# A minibinder against a bacterial MOSC domain

The surface this binder covers on its target, a bacterial MOSC domain-containing protein, has two parts: a cluster of loops rich in arginine, and a neighbouring helix carrying both acidic and nonpolar side chains. Nothing here was measured; the structures and all effects on binding are computed predictions.

Target sequence: MGELGAILRIQVQREPLKAPHGWYDPSRIVAVDEAELTSLGLVGIRGGERIVDAHHADHPRSRGGGRRALSVGFRGHYDAMAARFGERVRLGIAGENLVVDGPAVRTEDLAGGLVIVTADGVEVELRAPRPAAPCREFTTFLLGGREPRPRDELVDELEFLSGGTRGFIVSVGHLTAPVVLRVGDVVRVG

Starting binder: MVSSMSDEASDRLYNRFLNGEVTSRDEIRAVLRAAGIDPDEQDDDDLINILLLHLRRKRRRRRR

Modelled complex:
């Protein structure tokens, strides 16, 4: 079994991170105690409040029809980003839903998918992990700016953030029942 | 998946992106599909970045 690590952080985006003002706004990221995962995406639970993730199919401003409903990042990738960009890189700054205490995995290492094993022993299959696209706004933010920089000034940084460094999108459309996720749940390769 | 775009066409597209020239949304999506990249899985604003990086890698492979 290829155990990758425990979930260190669960978070949701209360609103899309680059709307409406057009620059990257990490203040919209909310760390949560627990989250309910369904085929539609993630709903965070913090102090009894339910917070629908911006990529959840039911969020008024969601785009992509639920295809990007769940995202996963790894601490090893955060270490690499911090080495490149410095103190602006804090755990969860890229906005992915789950941050796993694991190595900087490559896309091919995840070809079999991911499995979350909850404290209750429920196994949740996450299918087809693929790199999340780097965005100009996040890249500009990491460089200390607000106004999105022209792409010709960002190509090297965009490439650095590609290939999984800025996280992965996974498919959850196959899920048939809600599952509650908590910090400490274990993630392994499928 | 292997891209079917010619080297000359890909170089022109890459330079257009670097120079800030407008490229049609339909063209971007078509090139991504030909490269095996589903454009519907990403934000439309991010597709340009994916395509730019794809073209950059293709150029580098030719120089080796």
């Amino acid at each position: 079994m290829g155990e990758l690590g425990a979930i260190l952080r669960i978070q949701v985006q209360r609103e899309p991170l680059k709307a409406p003002h057009g620059w990257y706004d990490p203040s919209r990221i909310v760390a949560v105690d627990e989250a309910e995962l369904t085929s539609l995406g993630l709903v965070g639970i913090r102090g009894g409040e339910r917070i629908v993730d911006a990529h959840h199919a039911d969020h008024p401003r969601s785009r992509g029809g639920g295809r990007r409903a769940l995202s996963v990042g790894f601490r090893g990738h955060y270490d690499a980003m911090a080495a490149r960009f410095g103190e602006r890189v804090r755990l969860g700054i890229a906005g992915e839903n789950l941050v796993v205490d694991g190595p900087a995995v490559r896309t091919e290492d995840l070809a079999g998918g991911l499995v979350i094993v909850t404290a209750d022993g429920v196994e949740v299959e996450l299918r087809a992990p693929r790199p999340a696209a780097p965005c100009r706004e996040f890249t500009t933010f990491l460089l200390g700016g607000r106004e999105p920089r022209p792409r010709d000034e960002l190509v090297d940084e965009l490439e650095f953030l590609s290939g999984g460094t800025r996280g992965f999108i996974v498919s959850v459309g196959h899920l048939t029942a809600p599952v509650v996720l908590r910090v400490g749940d274990v993630v392994r390769v499928g | 998946m292997v891209s079917s775009m010619s080297d000359e066409a890909s170089d022109r597209l890459y330079n257009r992106f670097l120079n800030g020239e407008v490229t049609s949304r339909d063209e971007i999506r078509a090139v991504l599909r030909a490269a095996g990249i589903d454009p519907d899985e990403q934000d439309d604003d991010d597709l340009i970045n994916i395509l730019l990086l794809h073209l950059r890698r293709k150029r580098r492979r030719r120089r080796r």

The 64-residue binder lays the loop before its third helix against the target's Arg67, Arg68, Arg130 and Ala133. The third helix then runs past target Pro134, Arg151, Leu158 and Glu159. Each mutant is compared with the current lead, initially this starting design.

## D40Q + L53F

Binder Asp40 forms a salt bridge with target Arg67, and binder Leu53 rests against target Leu158 and Glu159. With both swaps, predicted affinity falls sharply. No reliable bound arrangement emerges, and the lost charge cannot be separated from the added bulk as the cause.

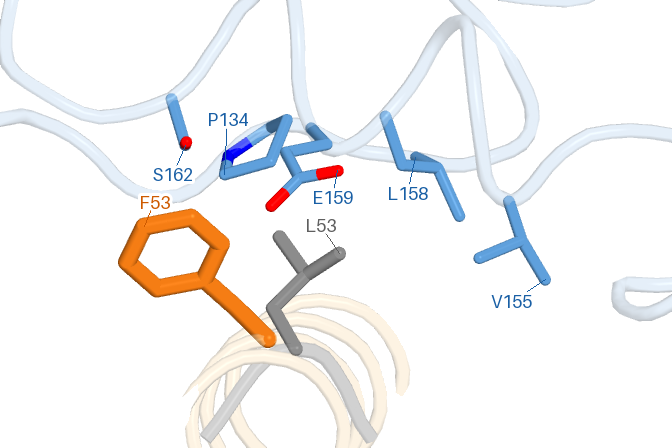
L53F laid onto the earlier pose, with the old side chain gray, the new one orange, and target residues including Leu158 and Glu159 blue. Dashes in these pictures mark polar contacts in a single prediction; the text counts only contacts that most of the models share.

## L53D

Here Leu53 alone changes, trading the side chain that meets target Leu158 and Glu159 for an acid. Predicted binding is far weaker, and the binder's placement becomes uncertain. Aspartate probably both forfeits nonpolar contact and repels Glu159.

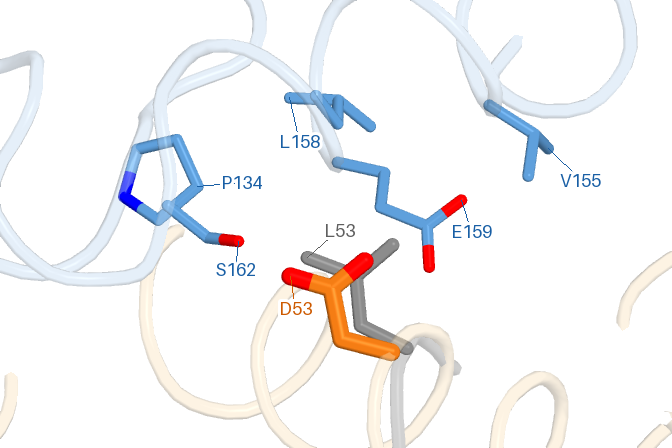
L53D laid onto the earlier pose, near target Val155, Leu158 and Glu159.

## Q42W

Binder Gln42 touches target Ala133 and hydrogen-bonds to its backbone, while its own backbone bonds to target Arg68. The swap leaves predicted affinity about the same, so it is not kept. Tryptophan spreads across target Arg130 through Ala133, and binder Asp43 gains a salt bridge with Arg68. These gains may simply offset the glutamine's lost hydrogen bonds.

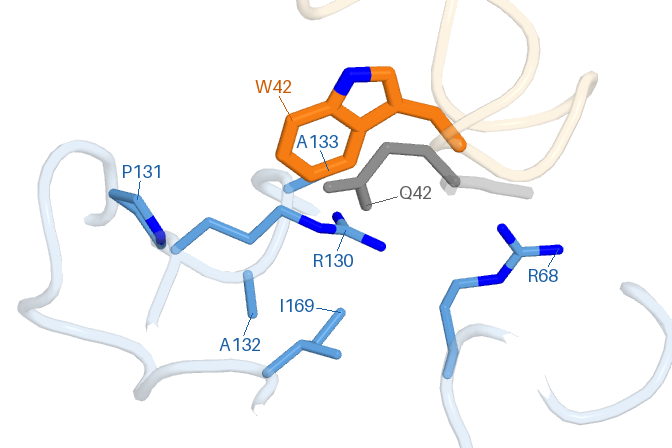
Q42W beside target Arg130, Pro131, Ala132 and Ala133.

## N49H

Binder Asn49 hydrogen-bonds to target Arg151 and the backbone of Pro134, and touches Leu158. With histidine, the modelled interface deteriorates severely, leaving no trustworthy pose. The small amide links a target loop to a target helix, and a larger, rigid ring probably cannot reproduce that geometry.

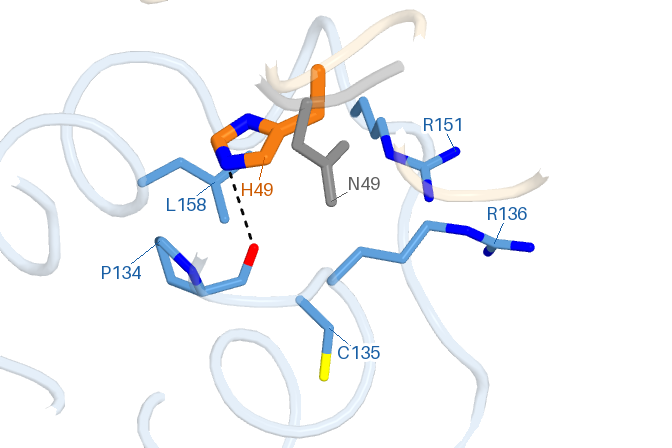
N49H among target Pro134, Arg151 and Leu158.

## E41D

Binder Glu41 makes a salt bridge with target Arg130. Shortening it is predicted to improve binding, and the mutant becomes the current lead. Aspartate keeps the bridge, while binder Arg57 loses a hydrogen bond to target Ser162. The contacts do not explain the gain, though a shorter side chain may sacrifice less flexibility on binding.

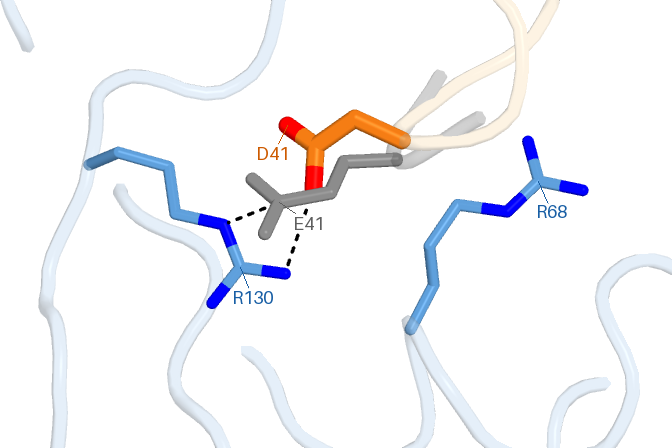
E41D with target Arg68 and Arg130.

## R57Q

In the current lead, binder Arg57 only grazes target Glu159. Predicted affinity falls with glutamine, which makes similarly marginal contact. The likely loss is electrostatic, since a positive charge can favor an acidic surface without a persistent salt bridge.

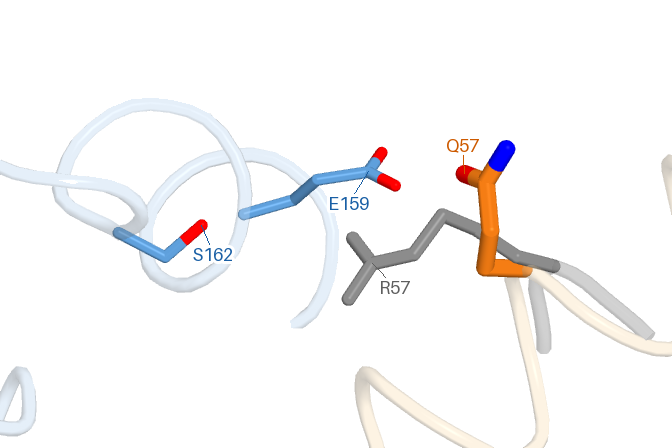
R57Q near target Glu159 and Ser162.

## L53W

Tryptophan replaces the binder leucine lying against target Leu158 and Glu159. This mutant is predicted to bind much more weakly, with no dependable docking position. Given the aspartate result, the site seems to need a nonpolar side chain that is also modest in size.

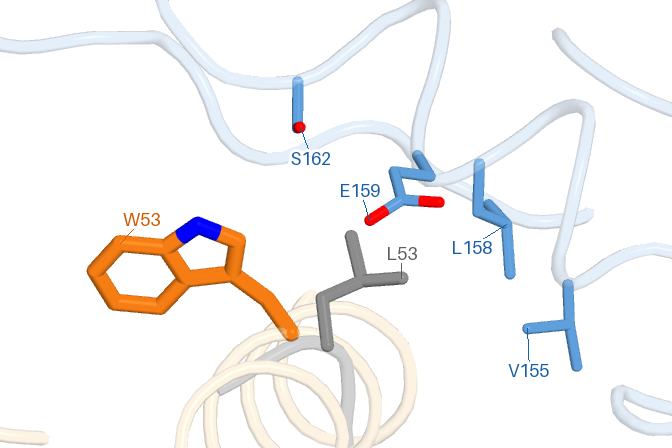
L53W laid onto the earlier pose, facing target Val155, Leu158 and Glu159.

## F17L

Phe17, in the binder's first helix, just brushes target Arg151. Predicted affinity rises with leucine, and F17L joins E41D in the current lead. Leucine makes equally little contact, so the interface offers no explanation; the binder's own helices may fit together better.

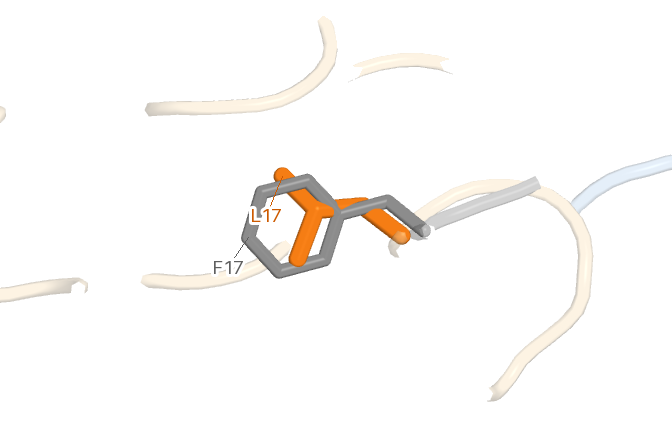
F17L, with no target residue close enough to draw.

## G20E + I48D

Binder Gly20 lies in a loop without lasting target contact, while binder Ile48 leans on target Arg151. Together the swaps are predicted to impair binding severely, and the complex cannot be modelled with confidence. Aspartate might seem a natural partner for arginine, but it removes nonpolar surface. Replacing glycine could also strain the loop, so neither swap can take the blame alone.

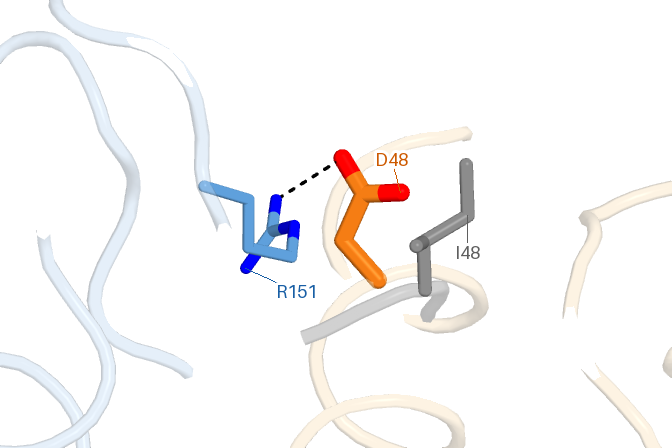
I48D beside target Arg151.

## A9F

Ala9, in the binder's first helix, has no regular partner on the target. Predicted binding is essentially unchanged, and the current lead stays. Phenylalanine finds no partner either, which probably explains the indifference.

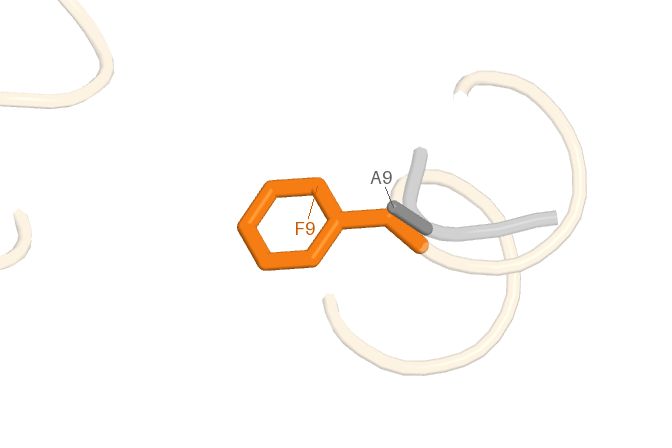
A9F, with no target residue within drawing range.

## L18W + D43W

Binder Leu18 contacts target Asp152, and binder Asp43 now pairs with target Arg68. With two tryptophans, predicted affinity falls steeply and no convincing pose remains. Crowding at either site, loss of the salt bridge, or both could be responsible.

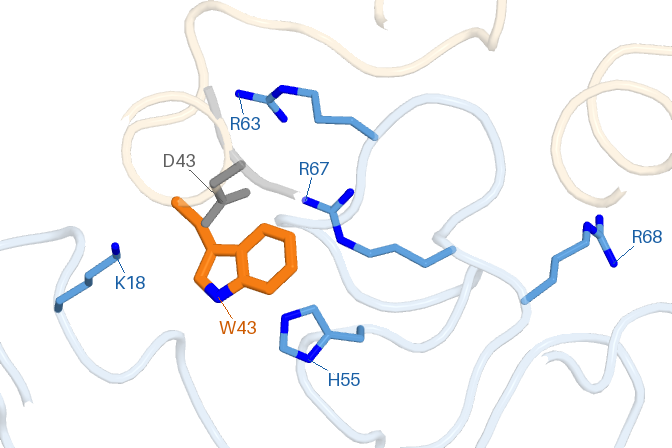
D43W among target Lys18, Arg63, Arg67 and Arg68.

## T23V

Binder Thr23 sits in a loop and makes no sustained target contact. The modelled interface holds steady, and the swap is set aside. Valine is similar in shape and likewise stays clear of the target.

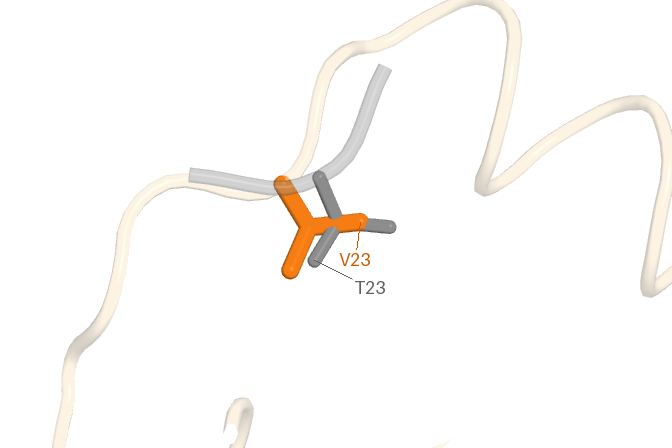
T23V, with no target residue near enough to show.

## D41N

In the current lead, binder Asp41 bridges both Arg67 and Arg130 of the target. Its neutral counterpart gives weaker predicted binding. Asparagine merely touches Arg67, and binder Asp38 and Asp40 lose contacts with that arginine. New salt bridges, from binder Asp43 to target Lys18 and binder Asp45 to target Arg136, do not compensate. Since the shape hardly changes, the charge at 41 probably holds this loop in place.

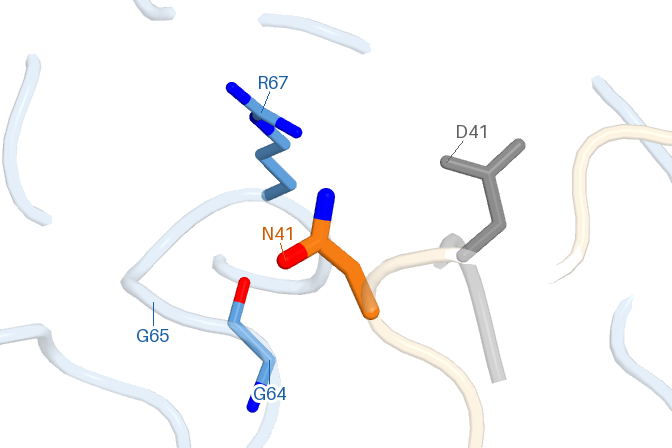
D41N near target Gly64, Gly65 and Arg67, with the old binder laid onto the new pose.

## N15D

Asn15, on the binder's first helix, does not consistently reach the target. Predicted affinity stays level, and the swap is not carried forward. Aspartate also makes no lasting contact, so the extra charge apparently has nothing to pair with.

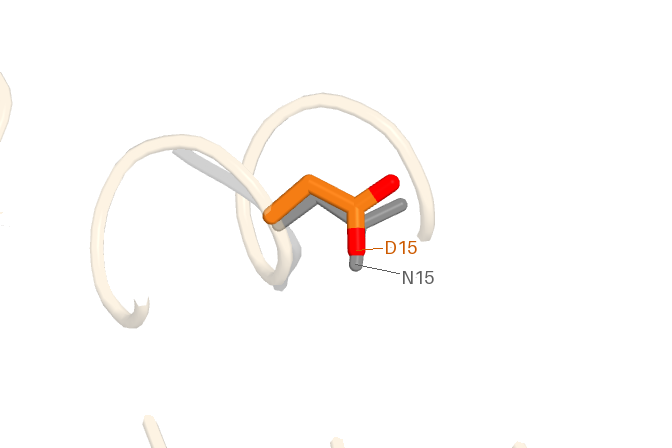
N15D, with no target residue close enough to appear.

## D40A + R57P

Binder Asp40 lies against target Arg67 with a backbone hydrogen bond, and in the current lead's model binder Arg57 again bonds to target Ser162. The modelled interface deteriorates. Neither new residue holds a target contact, and binder Asp41 loses its bridge to Arg67, although binder Asp43 gains one to target Lys18. Proline may also disrupt the helix, but the two effects cannot be separated.

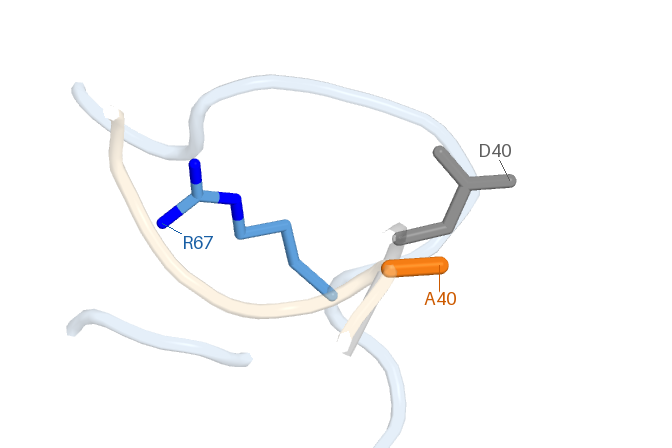
D40A next to target Arg67.

## D45Y

Asp45, early in the binder's third helix, makes only glancing contact with target Arg151. With tyrosine, predicted binding is much weaker. The new side chain touches and hydrogen-bonds to target Lys18, but binder Asp38, Asp40 and Asp41 all lose contacts with target Arg67. The ring seems to gain its local contact by displacing the acidic loop.

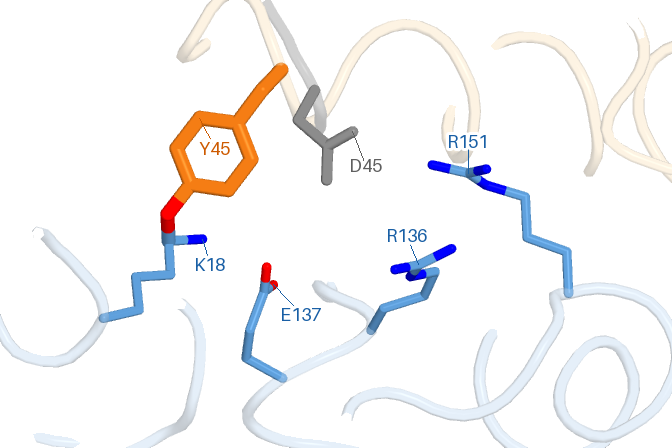
D45Y among target Lys18, Arg136, Glu137 and Arg151.

## I50F

Binder Ile50 sits against target Ala133. The phenylalanine mutant is predicted to bind more weakly. It still touches Ala133 and gains no partner, so the contacts say little; the ring may fit this spot less well than a branched chain.

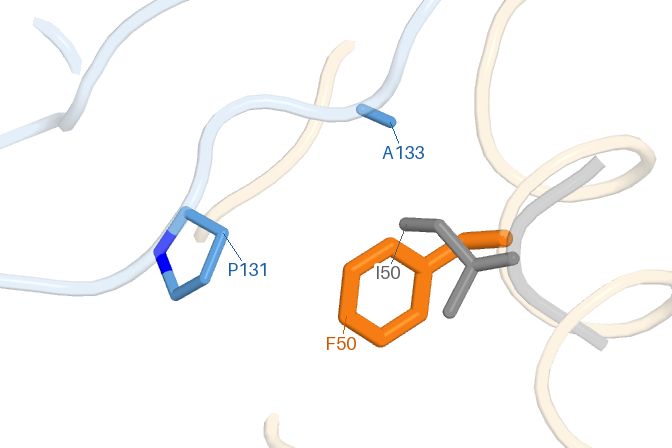
I50F near target Pro131 and Ala133.

## Q42F + L53V

Binder Gln42 now hydrogen-bonds to the backbone of target Pro131 and Ala133, while binder Leu53 still meets target Leu158 and Glu159. The modelled interface improves, and both swaps are kept. Phenylalanine covers target Ala132, Ala133 and Ile169, and valine preserves the leucine's contacts. Binder Asp41 adds a backbone hydrogen bond to target Arg68 and contact with Ile169, and binder Arg57 settles against Glu159. Burying the nonpolar patch may help, as may a smaller side chain at 53, but neither swap was tested alone.

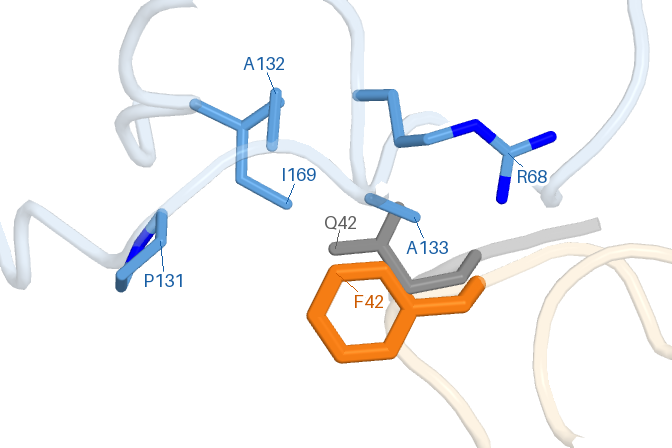
Q42F beside target Ala132, Ala133 and Ile169.

## What this target wants from a binder

The best design carries F17L + E41D + Q42F + L53V. Its interface is confidently modelled, and its predicted binding is far stronger than that of the starting design.

Final binder: MVSSMSDEASDRLYNRLLNGEVTSRDEIRAVLRAAGIDPDDFDDDDLINILLVHLRRKRRRRRR

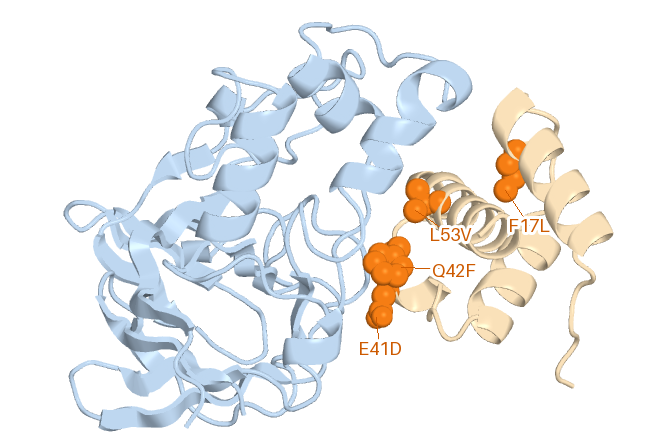
The final complex, with the target pale blue, the binder pale orange, and side chains that differ from the start as orange spheres.

The predictions favor an acidic binder loop, with Asp38, Asp40, Asp41 and Asp43 facing the target's Arg63, Arg67, Arg68 and Arg130. Position 41 has the clearest preference: aspartate, ahead of both glutamate and asparagine. Beside it, Phe42 covers the target's alanines and Ile169, although its benefit is seen only together with Val53.

Along the binder's third helix, the predictions favor Asn49 for hydrogen bonding to target Pro134 and Arg151, and compact nonpolar side chains at 48, 50 and 53. Binder Arg56, Arg57 and Arg60 then match the acidic patch at target Asp156 and Glu159, with only Arg57 tested directly. In the first helix, leucine is preferred to phenylalanine at 17, while the swaps tried at 9, 15 and loop position 23 make little difference.

The changes predicted to cost binding, and so best avoided, are rings at binder positions 45, 49, 50 and 53, an acid at 53, and removal of the charge at 41 or 57.